# Varying a nanobody against a Halothiobacillus DUF1292 protein

The target is a DUF1292 domain-containing protein from Halothiobacillus, and the sequence used here may be one domain of it.

Target sequence: MTMASKILSIMPADDWYALISDEDEGIGYEPLTCFALVQTEEEGVLSTEVRPMVWADTAVMFADEIEGFMDLERIEEIGDDDDFDLDEEEQ

The binding site lies mostly on beta strands. It includes hydrophobic target residues such as W16, F35, L37 and V50, the basic R51 and R74, and the acidic D64 on a helix.

The binder is a 116-residue nanobody with three binding loops, CDR1 to CDR3. Its residues are numbered sequentially, not by an antibody scheme.

Starting design: QLQLVESGGGLVQAGGSMRLSCAASGSIINSAFGWHRQAPGKQRELVAAILDGFTFYDDSVKGRFTISRDNTKNTVYLQMNSLKVEDTAVYYCARLGFYKGGENYWGQGTQVTVSS

Backbone model:
């Protein structure tokens, strides 16, 4: 029943955001501080997952445990020689 | 649905090298991948992981194994050098879950046998 978890490593999360809903403001985008590589043992079985972390008030927290957490999204900076279709119709 | 197919395993002498491949049926961009291994009678354990340009290695393989990926071929690799008998295992590629309780997607595994 009880799961045991530990952080194996912290990984950069540049350009990643947690989408968190707020009753008054809709969906907010919170930049991640990092990803954590987390090992969990349950019923003698080891598993590994990546979990997002954000800075919230006075502490770094797992974003997927914040009330209102919805999803993750990567938003790269525009203009980094990214010639993606701004006009779309031609491609 | 995502499919992962490992290849490249086989028999190799201790001290030798081997490269494993994990071909994904779709884009591997913005996803985290791990190579895991399971020796007979042991739990499956993470060997190496990659997300973007960041890599992680278990202490038992650090300096000997290198994980990498080619986004244009949708393939993740594991280069294994200075192989030891203790590295003998079935090696599995997985796309790692991104949330608490997120589900890993596993390949079928490829056998690596290191003989002395």
């Amino acid at each position: 029943m009880t799961m045991a978890s530990k952080i194996l490593s912290i990984m950069p999360a540049d350009d990643w955001y947690a989408l968190i809903s707020d009753e008054d403001e809709g969906i907010g985008y919170e930049p991640l501080t990092c990803f954590a590589l987390v090992q969990t043992e349950e019923e003698g079985v080891l598993s590994t997952e990546v979990r997002p972390m954000v800075w919230a008030d006075t502490a770094v927290m797992f974003a997927d445990e914040i009330e209102g957490f919805m999803d993750l999204e990567r938003i790269e900076e525009i203009g980094d020689d990214d010639d993606f279709d701004l006009d779309e119709e031609e491609q | 649905q995502l499919q992962l197919v490992e290849s490249g395993g086989g028999l190799v002498q201790a001290g030798g090298s081997m490269r494993l491949s994990c071909a994904a049926s779709g884009s591997i961009i913005n996803s985290a991948f791990g190579w895991h291994r399971q020796a007979p009678g042991k739990q499956r354990e993470l060997v190496a992981a990659i997300l973007d340009g960041f890599t992680f290695y278990d202490d038992s393989v650090k300096g000997r194994f290198t994980i990498s990926r080619d986004n244009t071929k949708n393939t993740v690799y594991l280069q294994m050098n200075s192989l030891k008998v203790e590295d003998t295992a079935v090696y599995y590629c997985a796309r790692l879950g991104f949330y608490k309780g997120g589900e890993n997607y596993w390949g079928q595994g490829t056998q690596v046998t290191v003989s002395s």

Each round makes replacements in the current lead, initially this design, and is judged against it. All structures and outcomes here come from computational predictions of the interface, not from measurements.

## Round 1: F56L and G102R

Binder F56, in CDR2, rests on target L8, S9 and L37, while G102, in CDR3, grazes target E49. What happens with leucine and arginine in their places?

Result: Predicted affinity falls, and the starting design stays. The variant cannot be placed reliably on the target, so its contacts offer no explanation.

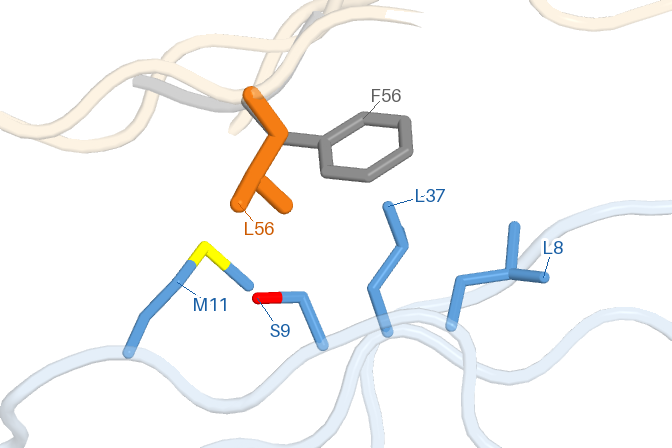
F56L, with the old side chain in gray, the new one in orange, and target L8, S9, M11 and L37 in blue. Here and below, any dashes link polar atoms that lie close in one sampled model; the text follows the consensus of the predictions, so the two can differ.

## Round 2: N30P and G97I

In CDR1, N30 touches target W16 and R74 and hydrogen-bonds to the latter. In CDR3, G97 shares a backbone hydrogen bond with target V50. How do proline and isoleucine fare?

Result: The pair is predicted to weaken binding greatly. No dependable bound structure emerges. Both new residues restrict the backbone and might distort the loops, but that is conjecture.

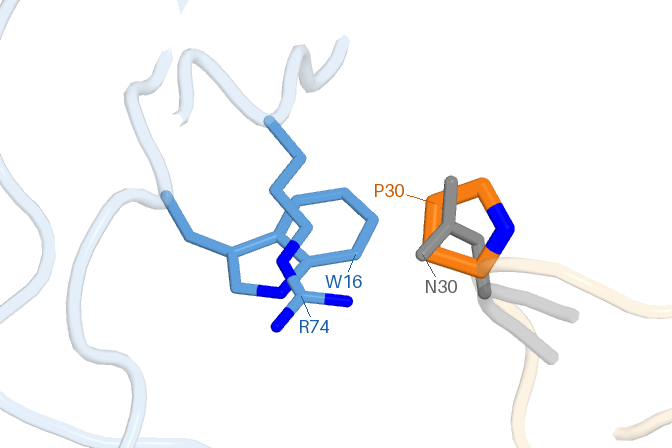
N30P beside target W16 and R74.

## Round 3: N30Y

What if binder N30, lying against target W16 and R74, becomes tyrosine?

Result: Predicted affinity drops. Y30 touches and hydrogen-bonds to target R74 but leaves W16. Binder L96 and F98 also lose contact with target V50 and W16, respectively, suggesting that the bulky ring shifts how CDR3 sits.

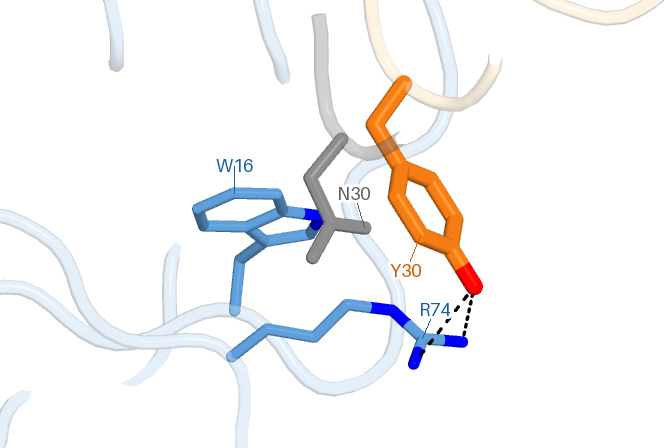
N30Y with target W16 and R74.

## Round 4: F98L

F98, in CDR3, sits in a hydrophobic patch formed by target W16, F35, V50 and L72. How does leucine compare?

Result: The replacement is predicted to strengthen binding and joins the current lead. L98 retains target W16, F35 and V50 but not L72, and binder Q43, in the framework, gains a hydrogen bond to the backbone of target L46. A smaller, still nonpolar side chain may settle into this patch more easily.

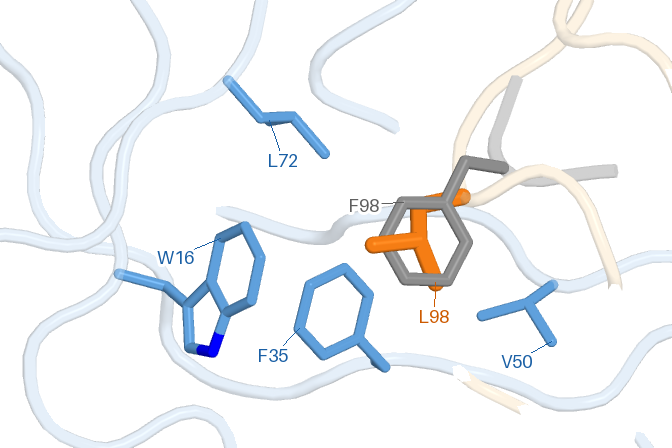
F98L among target W16, F35, V50 and L72.

## Round 5: Y99S and K100L

In the current lead's CDR3, Y99 touches target P52, D64, F69 and L72 and hydrogen-bonds to D71 and the V50 backbone. Binder K100 lies against target R51 and D64, its backbone bonding to D64. What do serine and leucine do here?

Result: Predicted affinity is essentially unchanged, and neither replacement is kept. S99 gives up target D71 and L72 but holds the other contacts, while L100 reproduces those of lysine. The surviving backbone bonds may matter more than these particular side chains.

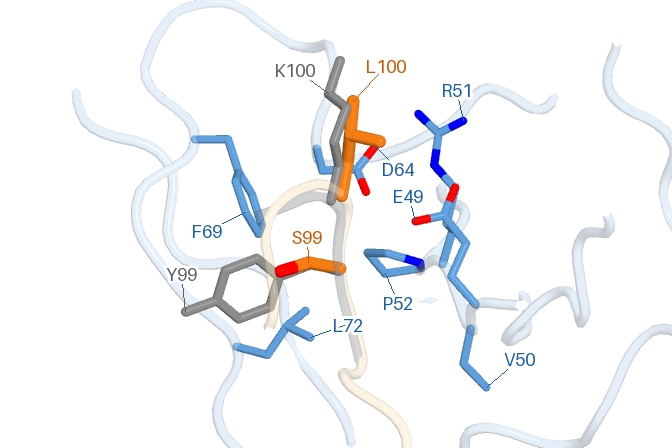
Y99S and K100L near target V50, R51, P52, D64, F69 and L72.

## Round 6: N30D and A32G

Binder N30 meets target W16 and R74, and its CDR1 neighbor A32 just brushes target V50. What comes of aspartate at 30 and glycine at 32?

Result: Binding is predicted to weaken. D30 stays on target W16 and forms a salt bridge with R74, while G32 makes no lasting contact. The cost of burying a charge, or a looser loop, could outweigh the bridge.

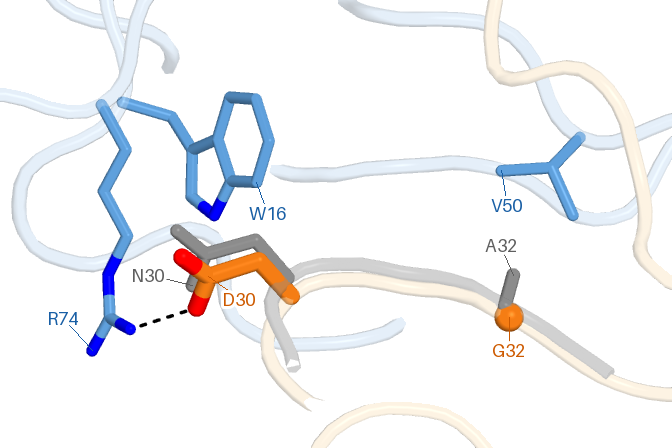
N30D and A32G with target W16, V50 and R74.

## Round 7: Y99S

Binder Y99 reaches across target P52, D64 and F69 to D71 and L72. What does serine do alone?

Result: Predicted affinity holds about level, so the current lead stands. S99 again loses target D71 and L72 while keeping the rest, including the V50 backbone bond. The tyrosine ring appears dispensable, and by comparison K100L looks roughly neutral in round 5.

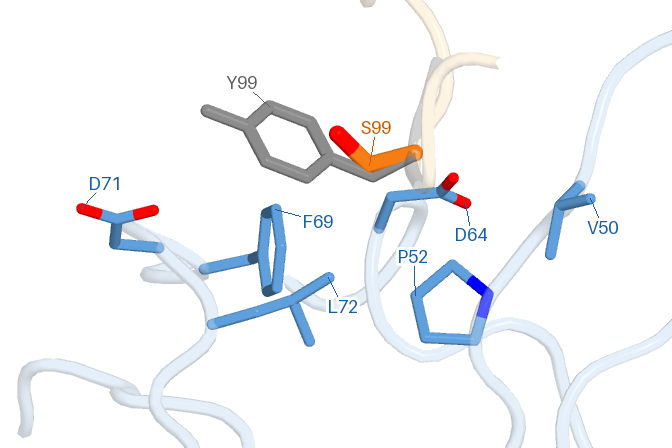
Y99S beside target V50, P52, D64, F69, D71 and L72.

## Round 8: F56T and K100W

Binder F56 covers target L8, S9 and L37, and binder K100 leans on target R51 and D64. How do threonine and tryptophan compare?

Result: Together they lower predicted affinity. T56 hydrogen-bonds to target S9 but loses the hydrophobic packing, whereas W100 keeps lysine's contacts. The lost packing is a plausible cause, though tryptophan's bulk may contribute.

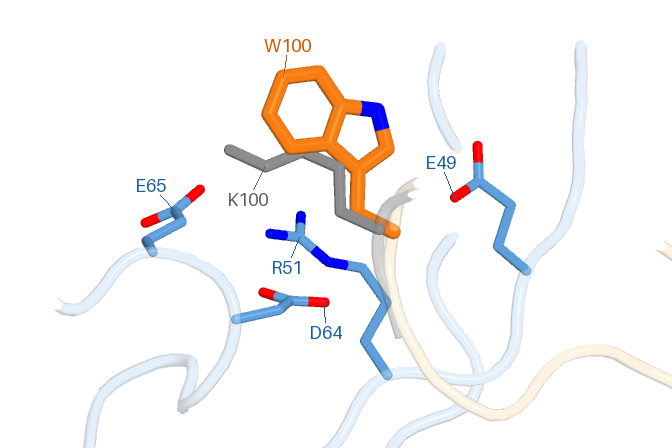
K100W near target E49, R51, D64 and E65.

## Round 9: S31A and Y99S

S31, in CDR1, has no consistent target partner, while binder Y99 sits by target P52, D64, F69, D71 and L72. What if alanine at 31 accompanies serine at 99?

Result: Little changes in predicted binding, and the pair is set aside. S99 behaves as before and A31 stays clear of the target, so the hydroxyl at 31 seems to contribute little.

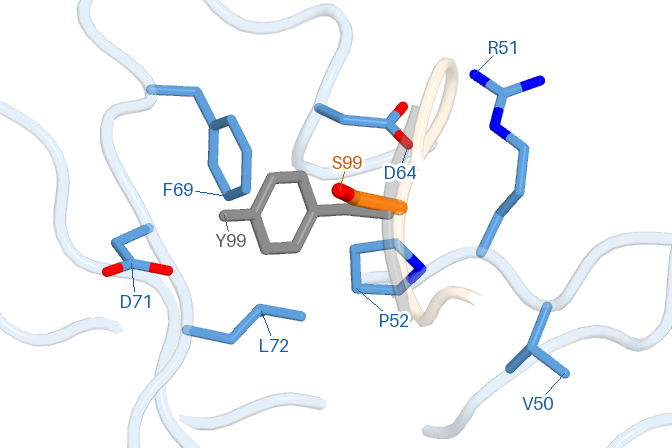
Y99S with target V50, R51, P52, D64, F69, D71 and L72.

## Round 10: Y99H and N104Q

Binder Y99 contacts target P52, D64, F69 and L72 and bonds to D71. Further along CDR3, N104 only skims target T48. What follows from histidine and glutamine?

Result: Predicted affinity rises, and both replacements enter the current lead. H99 preserves the packing and the target V50 backbone bond, without the D71 bond. Q104 hydrogen-bonds to the backbone of target T48, while binder Q43 loses its bond to target G44. Glutamine's extra reach may help, but the gain belongs to the pair.

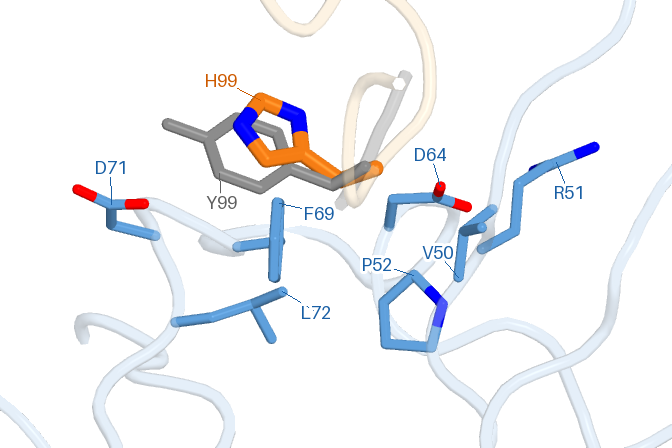
Y99H among target V50, P52, D64, F69, D71 and L72.

## Round 11: G53S and T55A

Neither G53 nor T55, both in CDR2, touches the target consistently. What is the effect of serine and alanine there?

Result: They are predicted to strengthen binding, and both are carried forward. Neither new residue engages the target, so contacts do not explain the gain. They might favor a useful CDR2 shape.

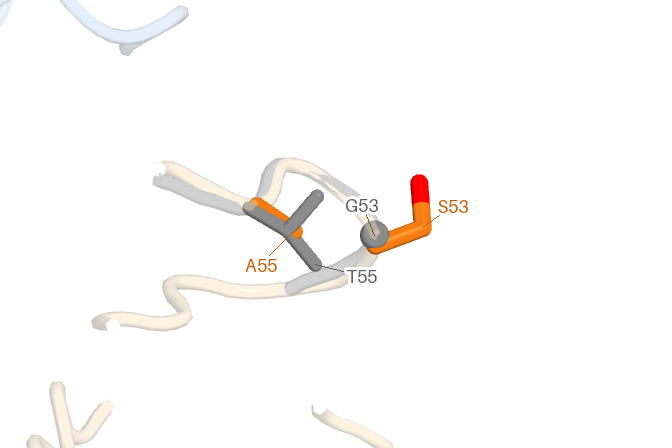
G53S and T55A, with no target residue near enough to draw.

## Round 12: D52S and F56L

In CDR2, D52 forms a salt bridge with target R74, and F56 lies over target L8, S9 and L37. How do serine and leucine perform?

Result: Predicted affinity falls sharply. S52 loses the bridge, and L56 trades target L8 for M11. Among other shifts, binder Q43 and A49 stop packing against target L46 and L37, respectively. Lost charge pairing and altered packing may both contribute.

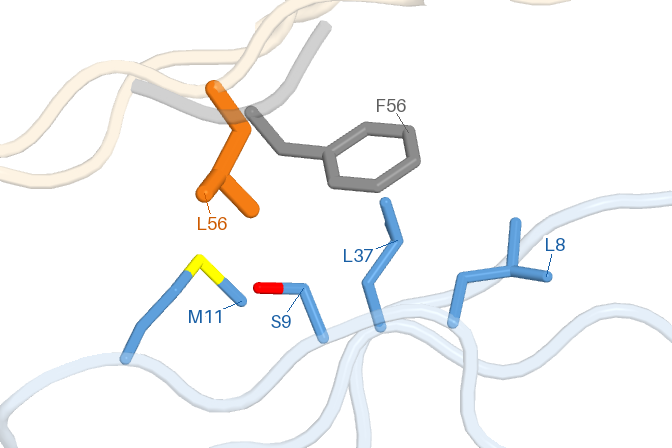
F56L against target L8, S9, M11 and L37.

## Round 13: N30W

Binder N30 now rests on target W16 and hydrogen-bonds to R74. What does tryptophan do in this spot?

Result: Weaker binding is predicted. W30 touches both target residues but lacks the hydrogen bond, and binder D52 loses its salt bridge to target R74. As with tyrosine, a large ring here seems to disturb other contacts.

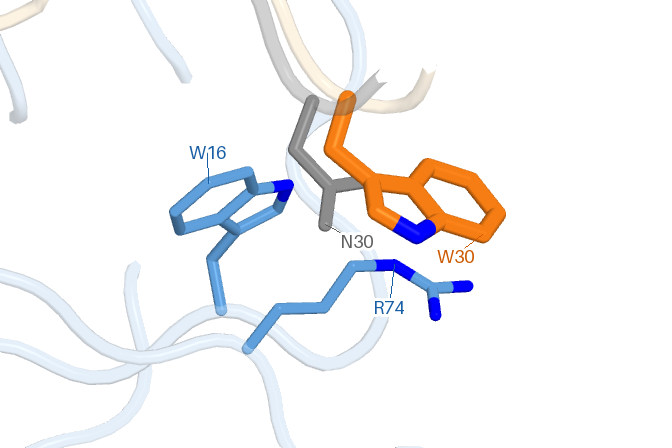
N30W next to target W16 and R74.

## Round 14: D52F and L98K

Binder D52 pairs with target R74, and binder L98 nestles against target W16, F35 and V50. What if they become phenylalanine and lysine?

Result: The variant suffers a large fall in predicted affinity. F52 touches target W16 instead of bridging to R74. K98 keeps target W16 and F35 but loses V50, which binder A32 now contacts. Breaking an ion pair and putting a charge in a greasy patch could each be costly.

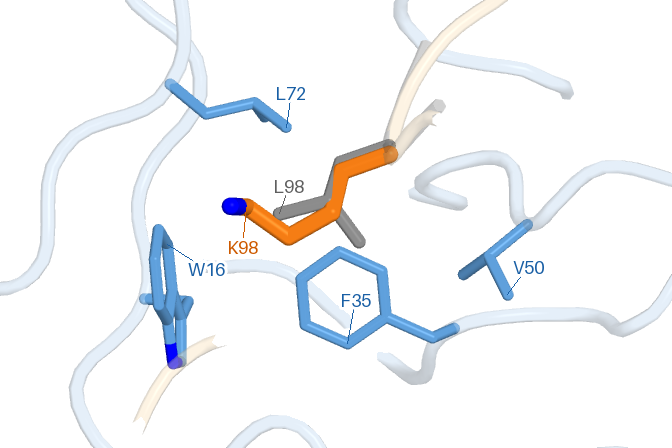
L98K among target W16, F35, V50 and L72.

## Round 15: D52N and H99G

Binder D52 bridges to target R74, while binder H99 touches target P52, D64, F69 and L72. What happens with asparagine and glycine?

Result: Predicted affinity declines. Uncharged N52 merely grazes target W16, and G99 retains only the backbone bond to target V50. Binder G101 gains a bond to target E49, apparently too little to offset the lost bridge, the lost packing, or both.

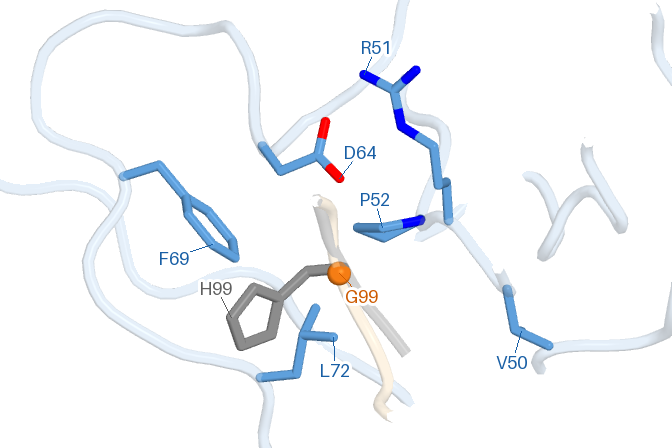
H99G beside target V50, P52, D64, F69 and L72.

## Round 16: G97Y and K100E

Binder G97 bonds to the backbone of target V50, and binder K100 contacts target R51 and D64. How do tyrosine and glutamate fare?

Result: Binding is predicted to weaken severely. Both backbone bonds survive, and Y97 adds contact with target E49. E100 loses target R51 and brings a negative charge close to target D64. Repulsion there and crowding at 97 are both plausible causes.

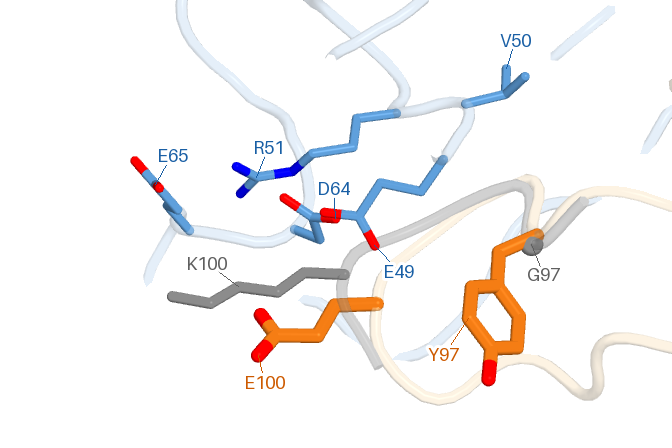
G97Y and K100E with target E49, V50, R51, D64 and E65.

## Round 17: G97L

Binder G97 meets target V50 through its backbone alone. What does a leucine side chain change?

Result: Predicted affinity falls, and the current lead is retained. L97 keeps the backbone bond and touches target E49, and binder L46 gains contact with target T48. These added contacts do not explain the loss, but glycine may allow a closer or less strained backbone fit.

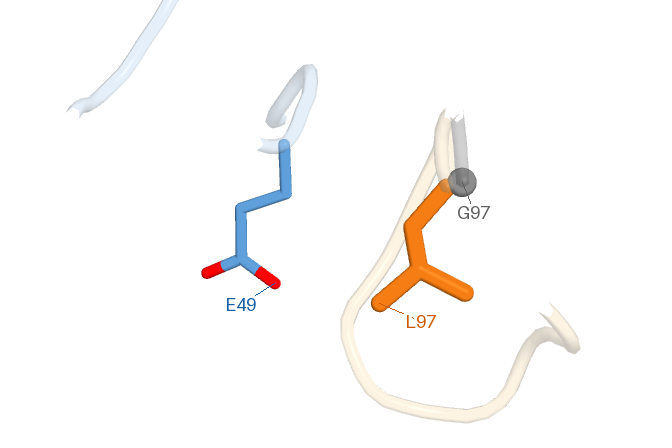
G97L beside target E49.

## The best design

The best design comes from round 11 and carries G53S, T55A, F98L, Y99H and N104Q. It is predicted to bind far more strongly than the start, with a confidently modelled interface.

Final design: QLQLVESGGGLVQAGGSMRLSCAASGSIINSAFGWHRQAPGKQRELVAAILDSFAFYDDSVKGRFTISRDNTKNTVYLQMNSLKVEDTAVYYCARLGLHKGGEQYWGQGTQVTVSS

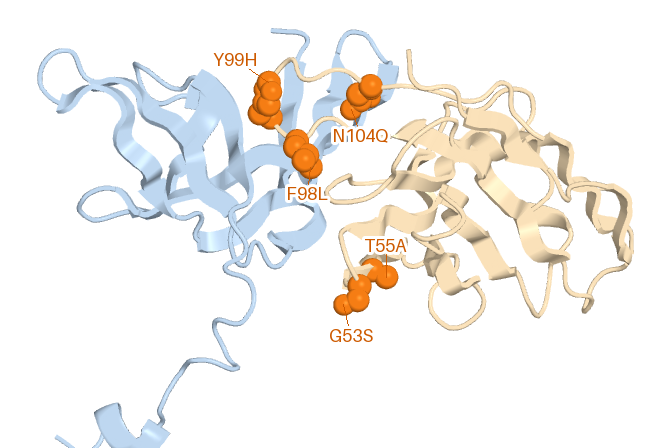
The final complex, with the target in pale blue, the binder in pale orange, and side chains that differ from the start as orange spheres.

## What this target wants from a binder

The predictions favor a CDR3 whose backbone bonds to target V50 through positions 97 and 99. Glycine is preferred at 97, and leucine at 98 for the target's W16, F35 and V50 patch. Position 99 accepts tyrosine, serine or histidine, with histidine doing best alongside Q104, which reaches target T48. Lysine or leucine serves at 100.

In CDR2, the favored designs keep the acidic D52 opposite target R74 and the aromatic F56 over target L8 and L37, although neither is replaced alone. Binder L51 and F54 add hydrophobic packing around target M11 but are untested, and S53 with A55 seems to help indirectly. In CDR1, the small, neutral N30 suits target W16 and R74.

The predictions argue against large rings at 30 and bulk at 97. On the less certain evidence of paired replacements, they also disfavor proline or aspartate at 30, losing the charge at 52 or the ring at 56, lysine at 98, glycine at 99 and glutamate at 100.